# Side-chain swaps in a nanobody against an AlpA family regulator

A tyrosine stood out from a helix at the heart of the target site, with an arginine about one turn away on either side and a loop nearby. The target was an AlpA family transcriptional regulator from Ruminobacter amylophilus, possibly a single domain of it, and the binder was a nanobody. All structures and binding effects described here came from computational prediction, and none was measured in a laboratory.

Target sequence: MENINTGIGNIVTVNGKRYRVIFEEIKDEHLKRLLSIKEVCSIYGIPRTKIYNMIRTHAFPEGAVVKMEGRATKFNAEIVNDFFVNEY

Starting nanobody: QVKLEESGGGLVQAGGSLRLSCAASGSTSDLFYMGWFRQAPGKEREFVADISVSGGTTYYADSVKGRFTIYRDNYKNTVYLQMNSLKPEDTAVYYCNAVTEEDLTTYWGQGTQVTVSS

Here is the predicted structure of the unmutated complex.
């Protein structure tokens, strides 16, 4: 969640017009999204074999990998993004 | 859509050997990896070994390296786990597992008991 409040007036000028900006907190639950293996591979440029190796070796943070027998494996988008951006 | 049938478990004395087998049937054309996990009483299920369906690349848990060998029948969807130099701490239910390539769907076998007596 990006902080865009400068703390002064909350007024911005765009093309000569002034706007009052209202900030609304977006809770993490509202931003929850599950990614497929195809999406993870595409977004981060990582091959399936490497993702599977990371699952096998428990390299992902807790809660990142969502598995149920007989169902497609999914990935918590927020947790996976934070991991690949900050820790990978 | 994928059925896994395990066999080969049993009772063996420490230092002995067993070979586990797992046959996959059903919709097997998308299989990515086949392998083995195990679960001892009061413990979480842990990875033992797996093998890629394409290319035959193997991976082993540190606790079994040098003692266990995983291999696959080249013309059918059957994997084997050759377990040598067995120790009492290898006692567990061994589960075959298979993972698909498209979406990493995971299937499990029923489990086969391996008991290693001292």
């Amino acid at each position: 969640m990006e902080n865009i409040n400068t703390g002064i007036g909350n007024i911005v000028t765009v093309n000569g017009k002034r706007y009052r900006v209202i900030f609304e907190e977006i809770k993490d639950e509202h931003l929850k999204r599950l990614l497929s293996i195809k999406e993870v591979c595409s977004i981060y440029g990582i091959p399936r074999t490497k993702i599977y190796n990371m699952i096998r070796t428990h390299a992902f943070p807790e809660g990142a990998v969502v598995k149920m027998e007989g169902r497609a494996t999914k990935f918590n988008a927020e947790i996976v993004n934070d991991f690949f951006v900050n820790e990978y | 859509q994928v059925k896994l049938e395990e066999s080969g478990g049993g009772l063996v004395q420490a230092g002995g050997s067993l070979r586990l087998s797992c046959a996959a049937s059903g919709s097997t054309s998308d299989l990515f990896y086949m392998g083995w996990f195990r679960q001892a009483p009061g413990k979480e299920r842990e990875f033992v070994a797996d093998i890629s369906v394409s290319g035959g690349t193997t991976y082993y848990a540190d606790s079994v390296k040098g003692r266990f060998t995983i291999y696959r029948d080249n013309y059918k969807n059957t994997v084997y786990l050759q377990m040598n130099s067995l120790k009492p701490e290898d006692t567990a239910v061994y589960y075959c597992n298979a993972v698909t390539e498209e979406d990493l769907t995971t299937y499990w076998g029923q489990g086969t008991q391996v008991t290693v007596s001292s």

Numbering runs sequentially along each chain and follows no antibody scheme. At the start, the nanobody's Tyr33, Asp50 and Val99 gathered around that tyrosine, target Tyr52. Its CDR3 loop reached from target Arg48 to the target loop spanning Glu69 to Thr73. Each candidate carried swaps in the nanobody and was compared with the reference, the leading design at that point.

## p.Leu104Phe

The CDR3 swap p.Leu104Phe was predicted to boost binding. Leucine had touched target Ile37 and made a backbone hydrogen bond to target Thr73. Phenylalanine kept both and also reached target Arg48, Ile51, Tyr52 and Ile55. The larger ring probably filled a mostly hydrophobic pocket that leucine had left partly empty. This candidate became the reference.

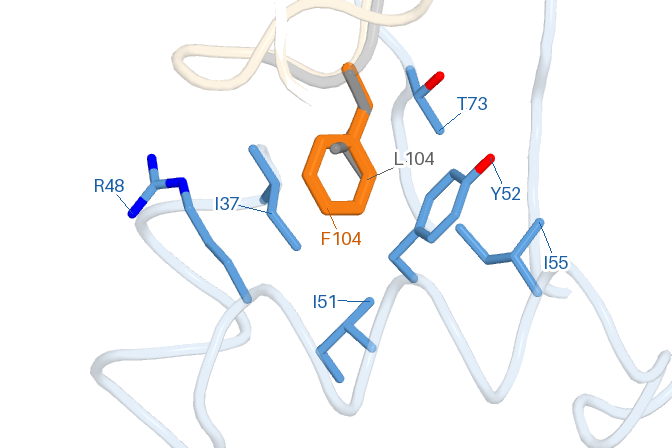
The p.Leu104Phe swap beside target Ile37, Arg48, Ile51, Tyr52, Ile55 and Thr73, with the old side chain gray, the new one orange and target residues blue. The close-ups each come from a single predicted structure, whose polar contacts are dashed; some don't hold up in repeat predictions, and the text doesn't count them.

## p.Asp50Glu

With p.Asp50Glu in CDR2, predicted affinity decreased. Glutamate preserved the hydrogen bond to target Tyr52 and the salt bridge with target Arg56, and it also leaned on the tyrosine. Elsewhere, however, nanobody Phe32 lost touch with target Arg48 and Thr49. Accommodating the extra methylene may have shifted the nanobody, so aspartate stayed.

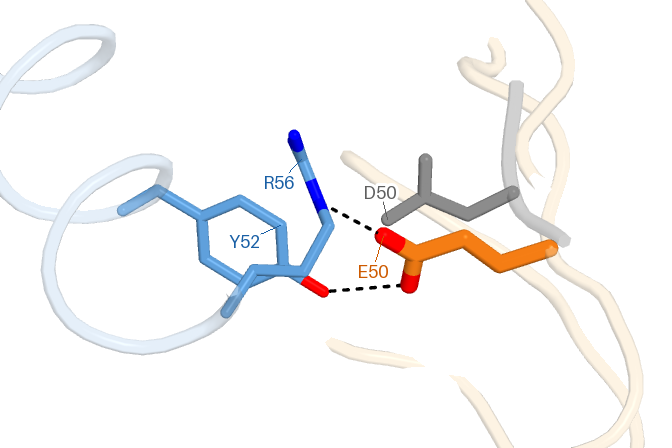
The p.Asp50Glu swap with target Tyr52 and Arg56.

## p.Glu102Ile/p.Thr105Gln

The CDR3 pair p.Glu102Ile/p.Thr105Gln was much less likely to bind, by the model, and was dropped. Position 102 kept its backbone hydrogen bond to target Arg48 but gave up a negative charge near that arginine. Thr105 had rested against target Gly70 and Arg71 while hydrogen bonding to the backbone of Ala72. Glutamine still touched Arg71 but bonded to the Gly70 backbone instead. Either change could have been responsible.

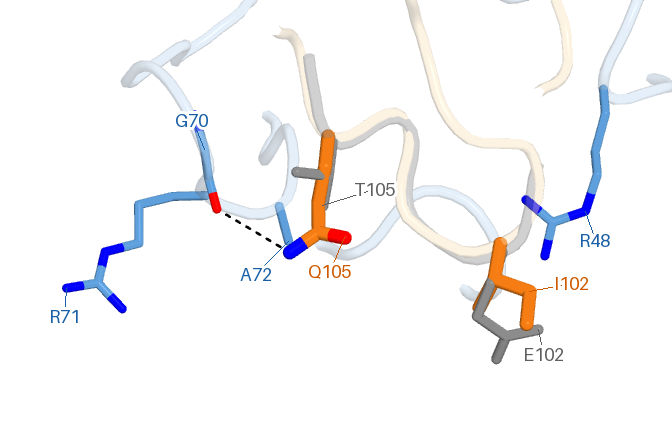
The p.Glu102Ile/p.Thr105Gln swaps with target Arg48, Gly70, Arg71 and Ala72.

## p.Tyr59Ile

For p.Tyr59Ile in CDR2, the predicted effect was negative. The tyrosine had lain against target Arg56, whereas isoleucine touched target Tyr52. Nanobody Phe37 and Asn97 picked up contacts with Arg56, and Asp50 pressed against Tyr52. The branched side chain may have rearranged this patch unfavorably despite the new contacts. The reference was unchanged.

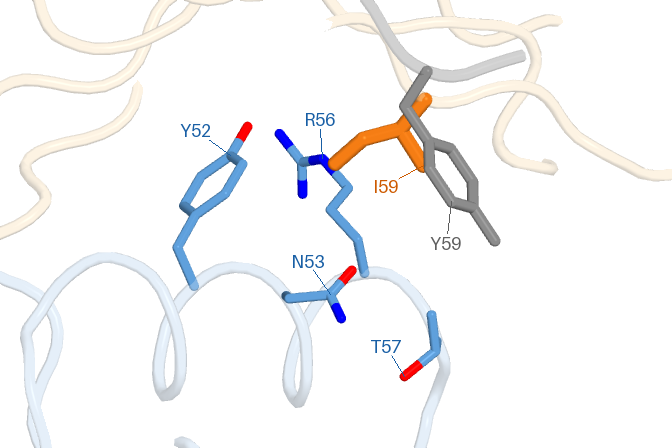
The p.Tyr59Ile swap with target Tyr52, Asn53, Arg56 and Thr57.

## p.Glu101Tyr/p.Asp103Leu

Combining p.Glu101Tyr/p.Asp103Leu in CDR3 left predicted affinity about the same. Position 101 kept its backbone hydrogen bond to target Arg48, and the tyrosine added packing against it. Like the aspartate before it, Leu103 touched target Ala72 and paired its backbone with Thr73. Main-chain bonds can survive a change of side chain, which may explain the tolerance, although opposing effects could also have canceled. Neither swap was kept.

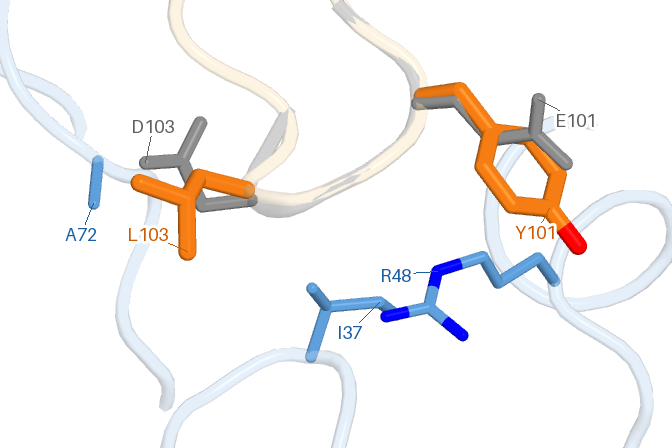
The p.Glu101Tyr/p.Asp103Leu swaps with target Ile37, Arg48 and Ala72.

## p.Glu101Asp

Shortening the side chain with p.Glu101Asp was predicted to diminish binding. The charge and the backbone hydrogen bond to target Arg48 both remained, so the contacts did not explain the result. Glutamate was retained.

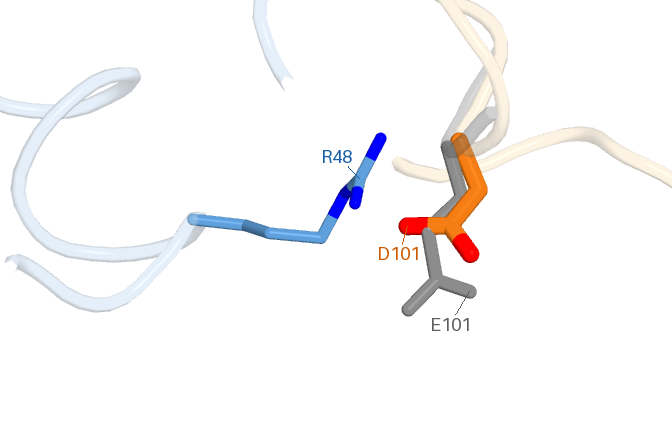
The p.Glu101Asp swap with target Arg48.

## p.Val99Ile/p.Thr105Ile

Predicted affinity increased with p.Val99Ile/p.Thr105Ile, both in CDR3. Ile99 sat against target Tyr52, as valine had. Ile105 gave up threonine's hydrogen bond to target Ala72 but lay along Gly70, Arg71 and Ala72. In addition, nanobody Asp50 came to rest against Tyr52, and Phe104 gained a backbone-to-backbone bond with target Thr73.

Both swaps added nonpolar bulk while preserving a branch at the beta carbon, which plausibly tightened the fit. Their separate contributions were unknown, and both entered the new reference.

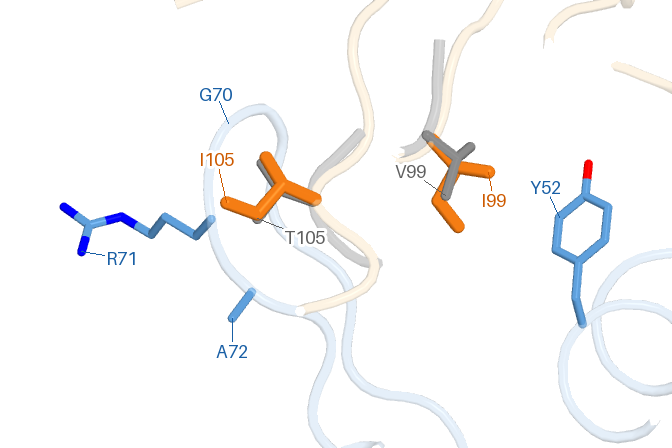
The p.Val99Ile/p.Thr105Ile swaps with target Tyr52, Gly70, Arg71 and Ala72.

## p.Tyr33Glu/p.Asn97Thr

The predicted effect of p.Tyr33Glu/p.Asn97Thr was strongly negative, and the model could not place this nanobody reliably on the target. In the reference, Tyr33 of CDR1 touched target Tyr52, while Asn97 of CDR3 had no consistent target contact. Replacing an aromatic neighbor of Tyr52 with a charge may have been costly, but the second swap could also have disturbed the loop. Both were discarded.

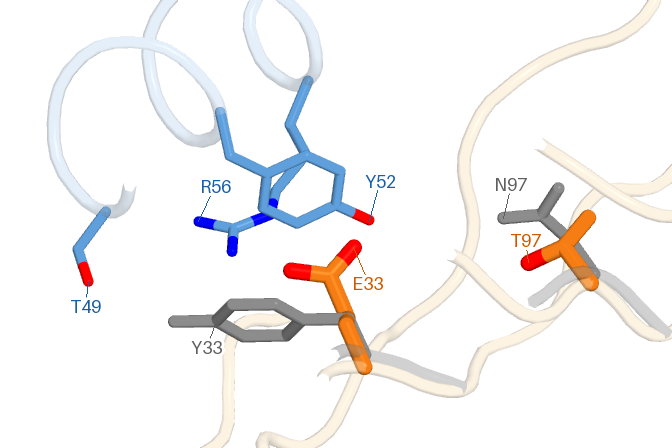
The p.Tyr33Glu/p.Asn97Thr variant laid onto the earlier design's pose, with target Thr49, Tyr52 and Arg56.

## p.Phe104Met

Predicted affinity fell sharply with p.Phe104Met. Methionine kept the backbone bonds to target Thr73 and still touched Ile37 and Tyr52, but it no longer reached Arg48, Ile51 or Ile55. A slim, flexible chain apparently could not fill the pocket as a broad ring did. Phenylalanine stayed.

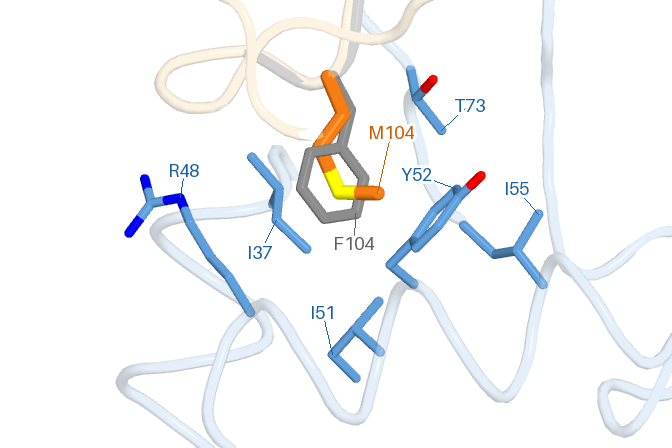
The p.Phe104Met swap with target Ile37, Arg48, Ile51, Tyr52, Ile55 and Thr73.

## p.Tyr33Phe/p.Phe104Leu

By the model, p.Tyr33Phe/p.Phe104Leu was far less likely to bind. Phe33 still met target Tyr52 without the hydroxyl, whereas Leu104 kept only its contact with target Ile37 and a backbone bond to Thr73. Nanobody Asp50 also lost its packing against Tyr52, and nanobody Tyr59 left target Thr57. The emptier pocket was the likelier cause, though this pair alone could not establish that. It was set aside.

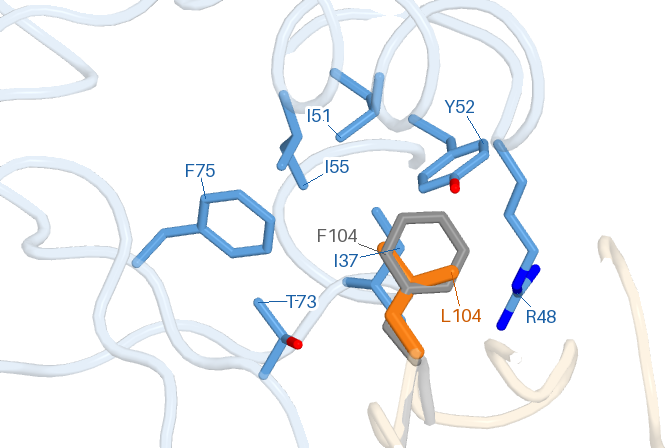
The p.Phe104Leu swap of this pair with target Ile37, Arg48, Ile51, Tyr52, Ile55, Thr73 and Phe75.

## p.Asp50His

The swap p.Asp50His was predicted to diminish binding greatly. Histidine still touched and hydrogen bonded to target Tyr52, but the salt bridge and packing with target Arg56 disappeared. Nanobody Tyr59 lost target Thr57, and Phe104 lost its backbone pairing with target Thr73. A largely neutral ring was probably a poor substitute for a compact carboxylate facing an arginine, and it was not adopted.

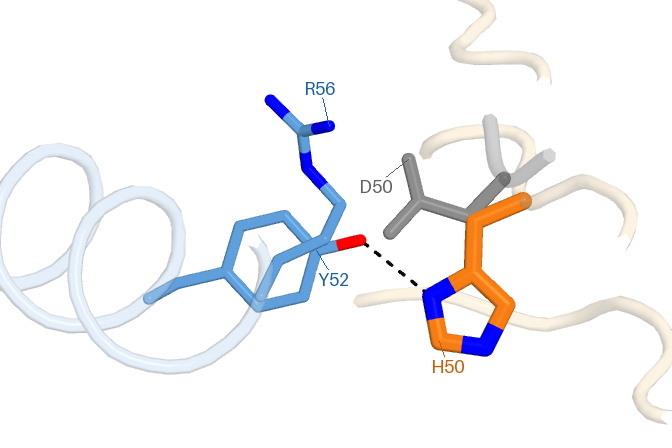
The p.Asp50His swap with target Tyr52 and Arg56.

## p.Ile105Leu

Exchanging isomers through p.Ile105Leu caused a large decrease in predicted affinity. Leucine touched target Gly70 and Arg71 but missed Ala72. Next door, nanobody Thr106 lost its backbone bond with Gly70, and framework Trp108 parted from target Glu69. Beta-branched residues such as threonine and isoleucine favor an extended backbone, so moving the branch outward may have loosened this stretch of CDR3. Isoleucine remained.

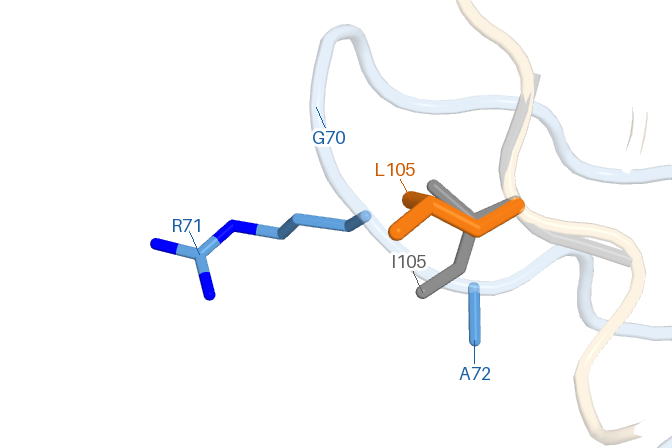
The p.Ile105Leu swap with target Gly70, Arg71 and Ala72.

## p.Phe104Leu

On its own, p.Phe104Leu had a strongly negative predicted effect. Contacts with target Arg48, Ile51, Tyr52 and Ile55 vanished, as did the backbone pairing with Thr73 and the packing of nanobody Asp50 against Tyr52. A new hydrogen bond from nanobody Thr106 to target Lys67 did not compensate. This reversion was therefore enough for a large predicted loss without any change at position 33, and the reference kept Phe104.

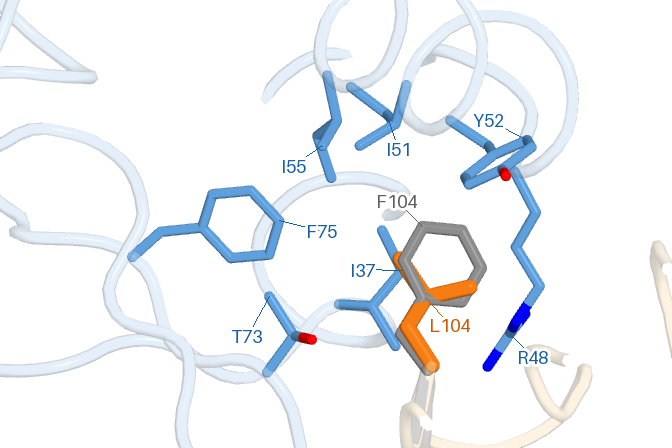
The p.Phe104Leu swap with target Ile37, Arg48, Ile51, Tyr52, Ile55, Thr73 and Phe75.

## p.Tyr59Ser

The predicted effect of p.Tyr59Ser was roughly neutral. Tyrosine had covered target Arg56 and Thr57, while serine only grazed Arg56, and nanobody Asp50 lost its packing against that arginine. The ring thus seemed dispensable, suggesting that the earlier isoleucine had suffered from its own shape or placement. With no gain, Tyr59 stayed.

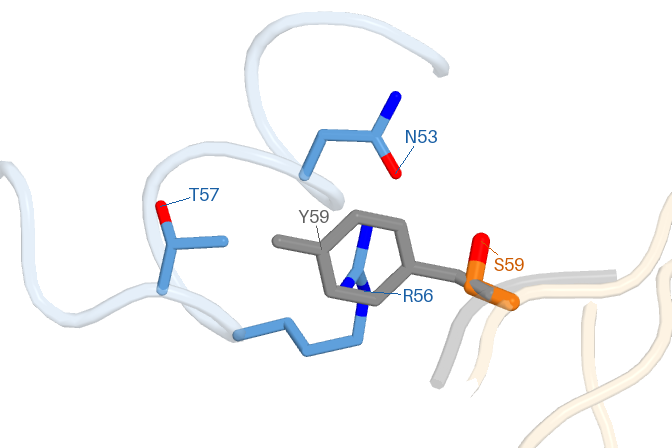
The p.Tyr59Ser swap with target Asn53, Arg56 and Thr57.

## p.Asp50Ile/p.Ile105Gln

The candidate with p.Asp50Ile/p.Ile105Gln was much less likely to bind, by the model, which found no dependable binding arrangement. Isoleucine at position 50 could supply neither the hydrogen bond to target Tyr52 nor the salt bridge with target Arg56. Glutamine removed the beta-branched side chain that had lain along target Gly70 to Ala72. Both positions had been sensitive to single swaps, so either or both may have mattered. The pair was rejected.

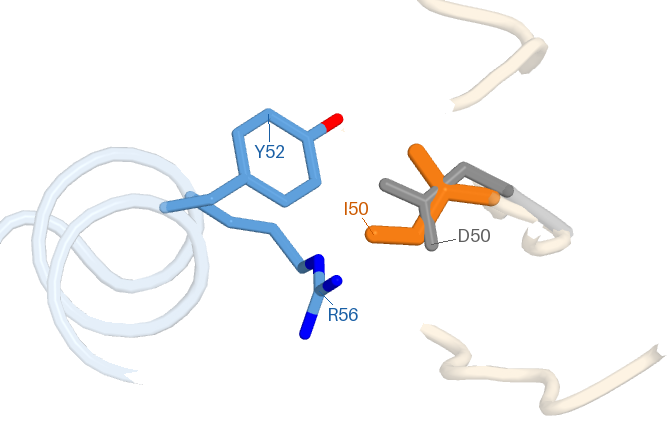
The p.Asp50Ile swap of this variant laid onto the earlier design's pose, with target Tyr52 and Arg56.

## p.Thr106Asp

With p.Thr106Asp in CDR3, the nanobody was more likely to bind, by the model. Threonine had contributed a backbone-to-backbone hydrogen bond with target Gly70. Aspartate kept it, settled against target Lys67 and formed a salt bridge with that lysine. Adding a complementary charge while preserving the main-chain bond probably explained the gain. This candidate became the reference.

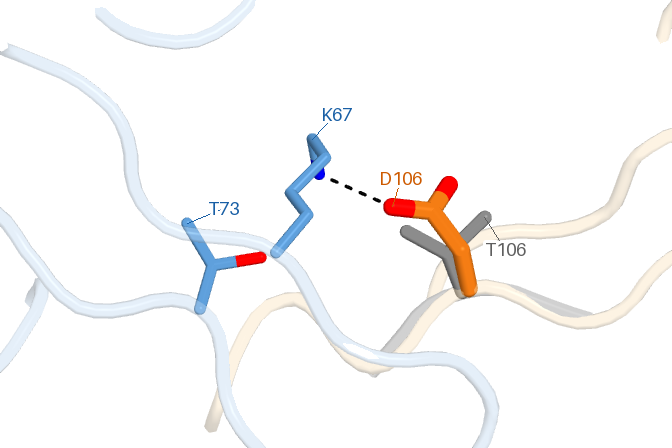
The p.Thr106Asp swap with target Lys67 and Thr73.

## p.Phe32Trp

Enlarging a CDR1 ring with p.Phe32Trp decreased predicted affinity. Phenylalanine had touched target Arg48, and tryptophan extended to Thr49 and Tyr52 as well. Meanwhile, nanobody Asp50 lost its packing against Tyr52. The bulkier ring may have disturbed the residues around that tyrosine, outweighing its wider reach. The swap was not kept.

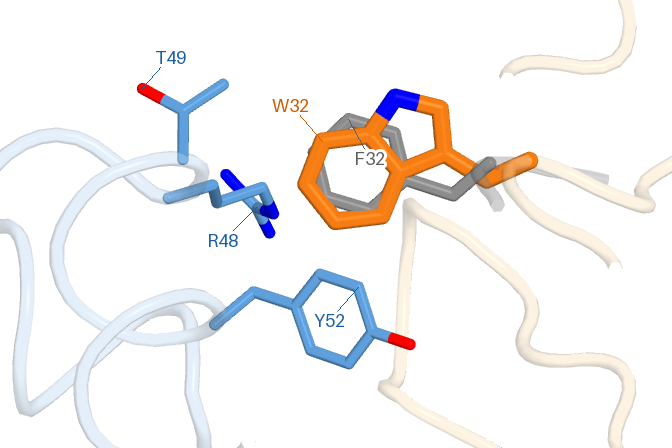
The p.Phe32Trp swap with target Arg48, Thr49 and Tyr52.

## The final design and what the target wanted

The best design overall carried p.Val99Ile/p.Leu104Phe/p.Thr105Ile/p.Thr106Asp, all in CDR3. It was far more likely to bind than the starting nanobody, by the model, and its interface was predicted with confidence.

Final nanobody: QVKLEESGGGLVQAGGSLRLSCAASGSTSDLFYMGWFRQAPGKEREFVADISVSGGTTYYADSVKGRFTIYRDNYKNTVYLQMNSLKPEDTAVYYCNAITEEDFIDYWGQGTQVTVSS

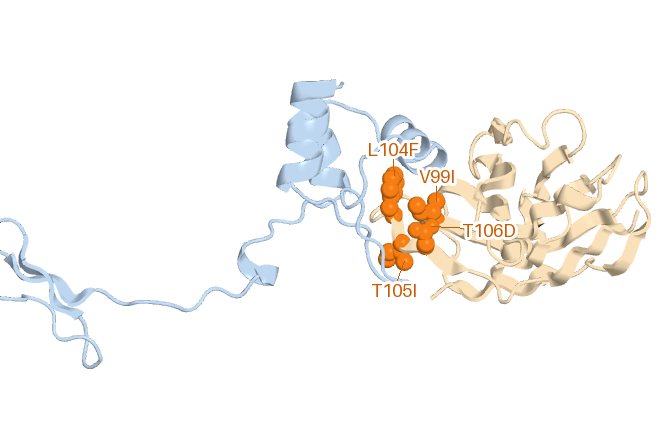
The whole final complex, with the target pale blue, the nanobody pale orange and the side chains that differ from the start as orange spheres.

The predictions favored an aromatic ring at nanobody position 104, where phenylalanine filled the pocket formed by target Ile37, Arg48, Ile51, Tyr52 and Ile55. They also favored a short acid at position 50, linking target Tyr52 and Arg56, with nanobody Tyr33 and Ile99 flanking the target tyrosine. Along the target loop, they preferred a beta-branched residue at 105, with isoleucine gaining in combination with Ile99, and an aspartate at 106 facing target Lys67. Backbone hydrogen bonds to target Arg48, Gly70 and Thr73 completed the interface.

Position 59 tolerated serine, and positions 101 and 103 tolerated tyrosine and leucine together. The predictions advised against leucine or methionine at 104, leucine at 105, and a longer or uncharged residue at 50. They also disfavored tryptophan at 32, isoleucine at 59 and aspartate at 101.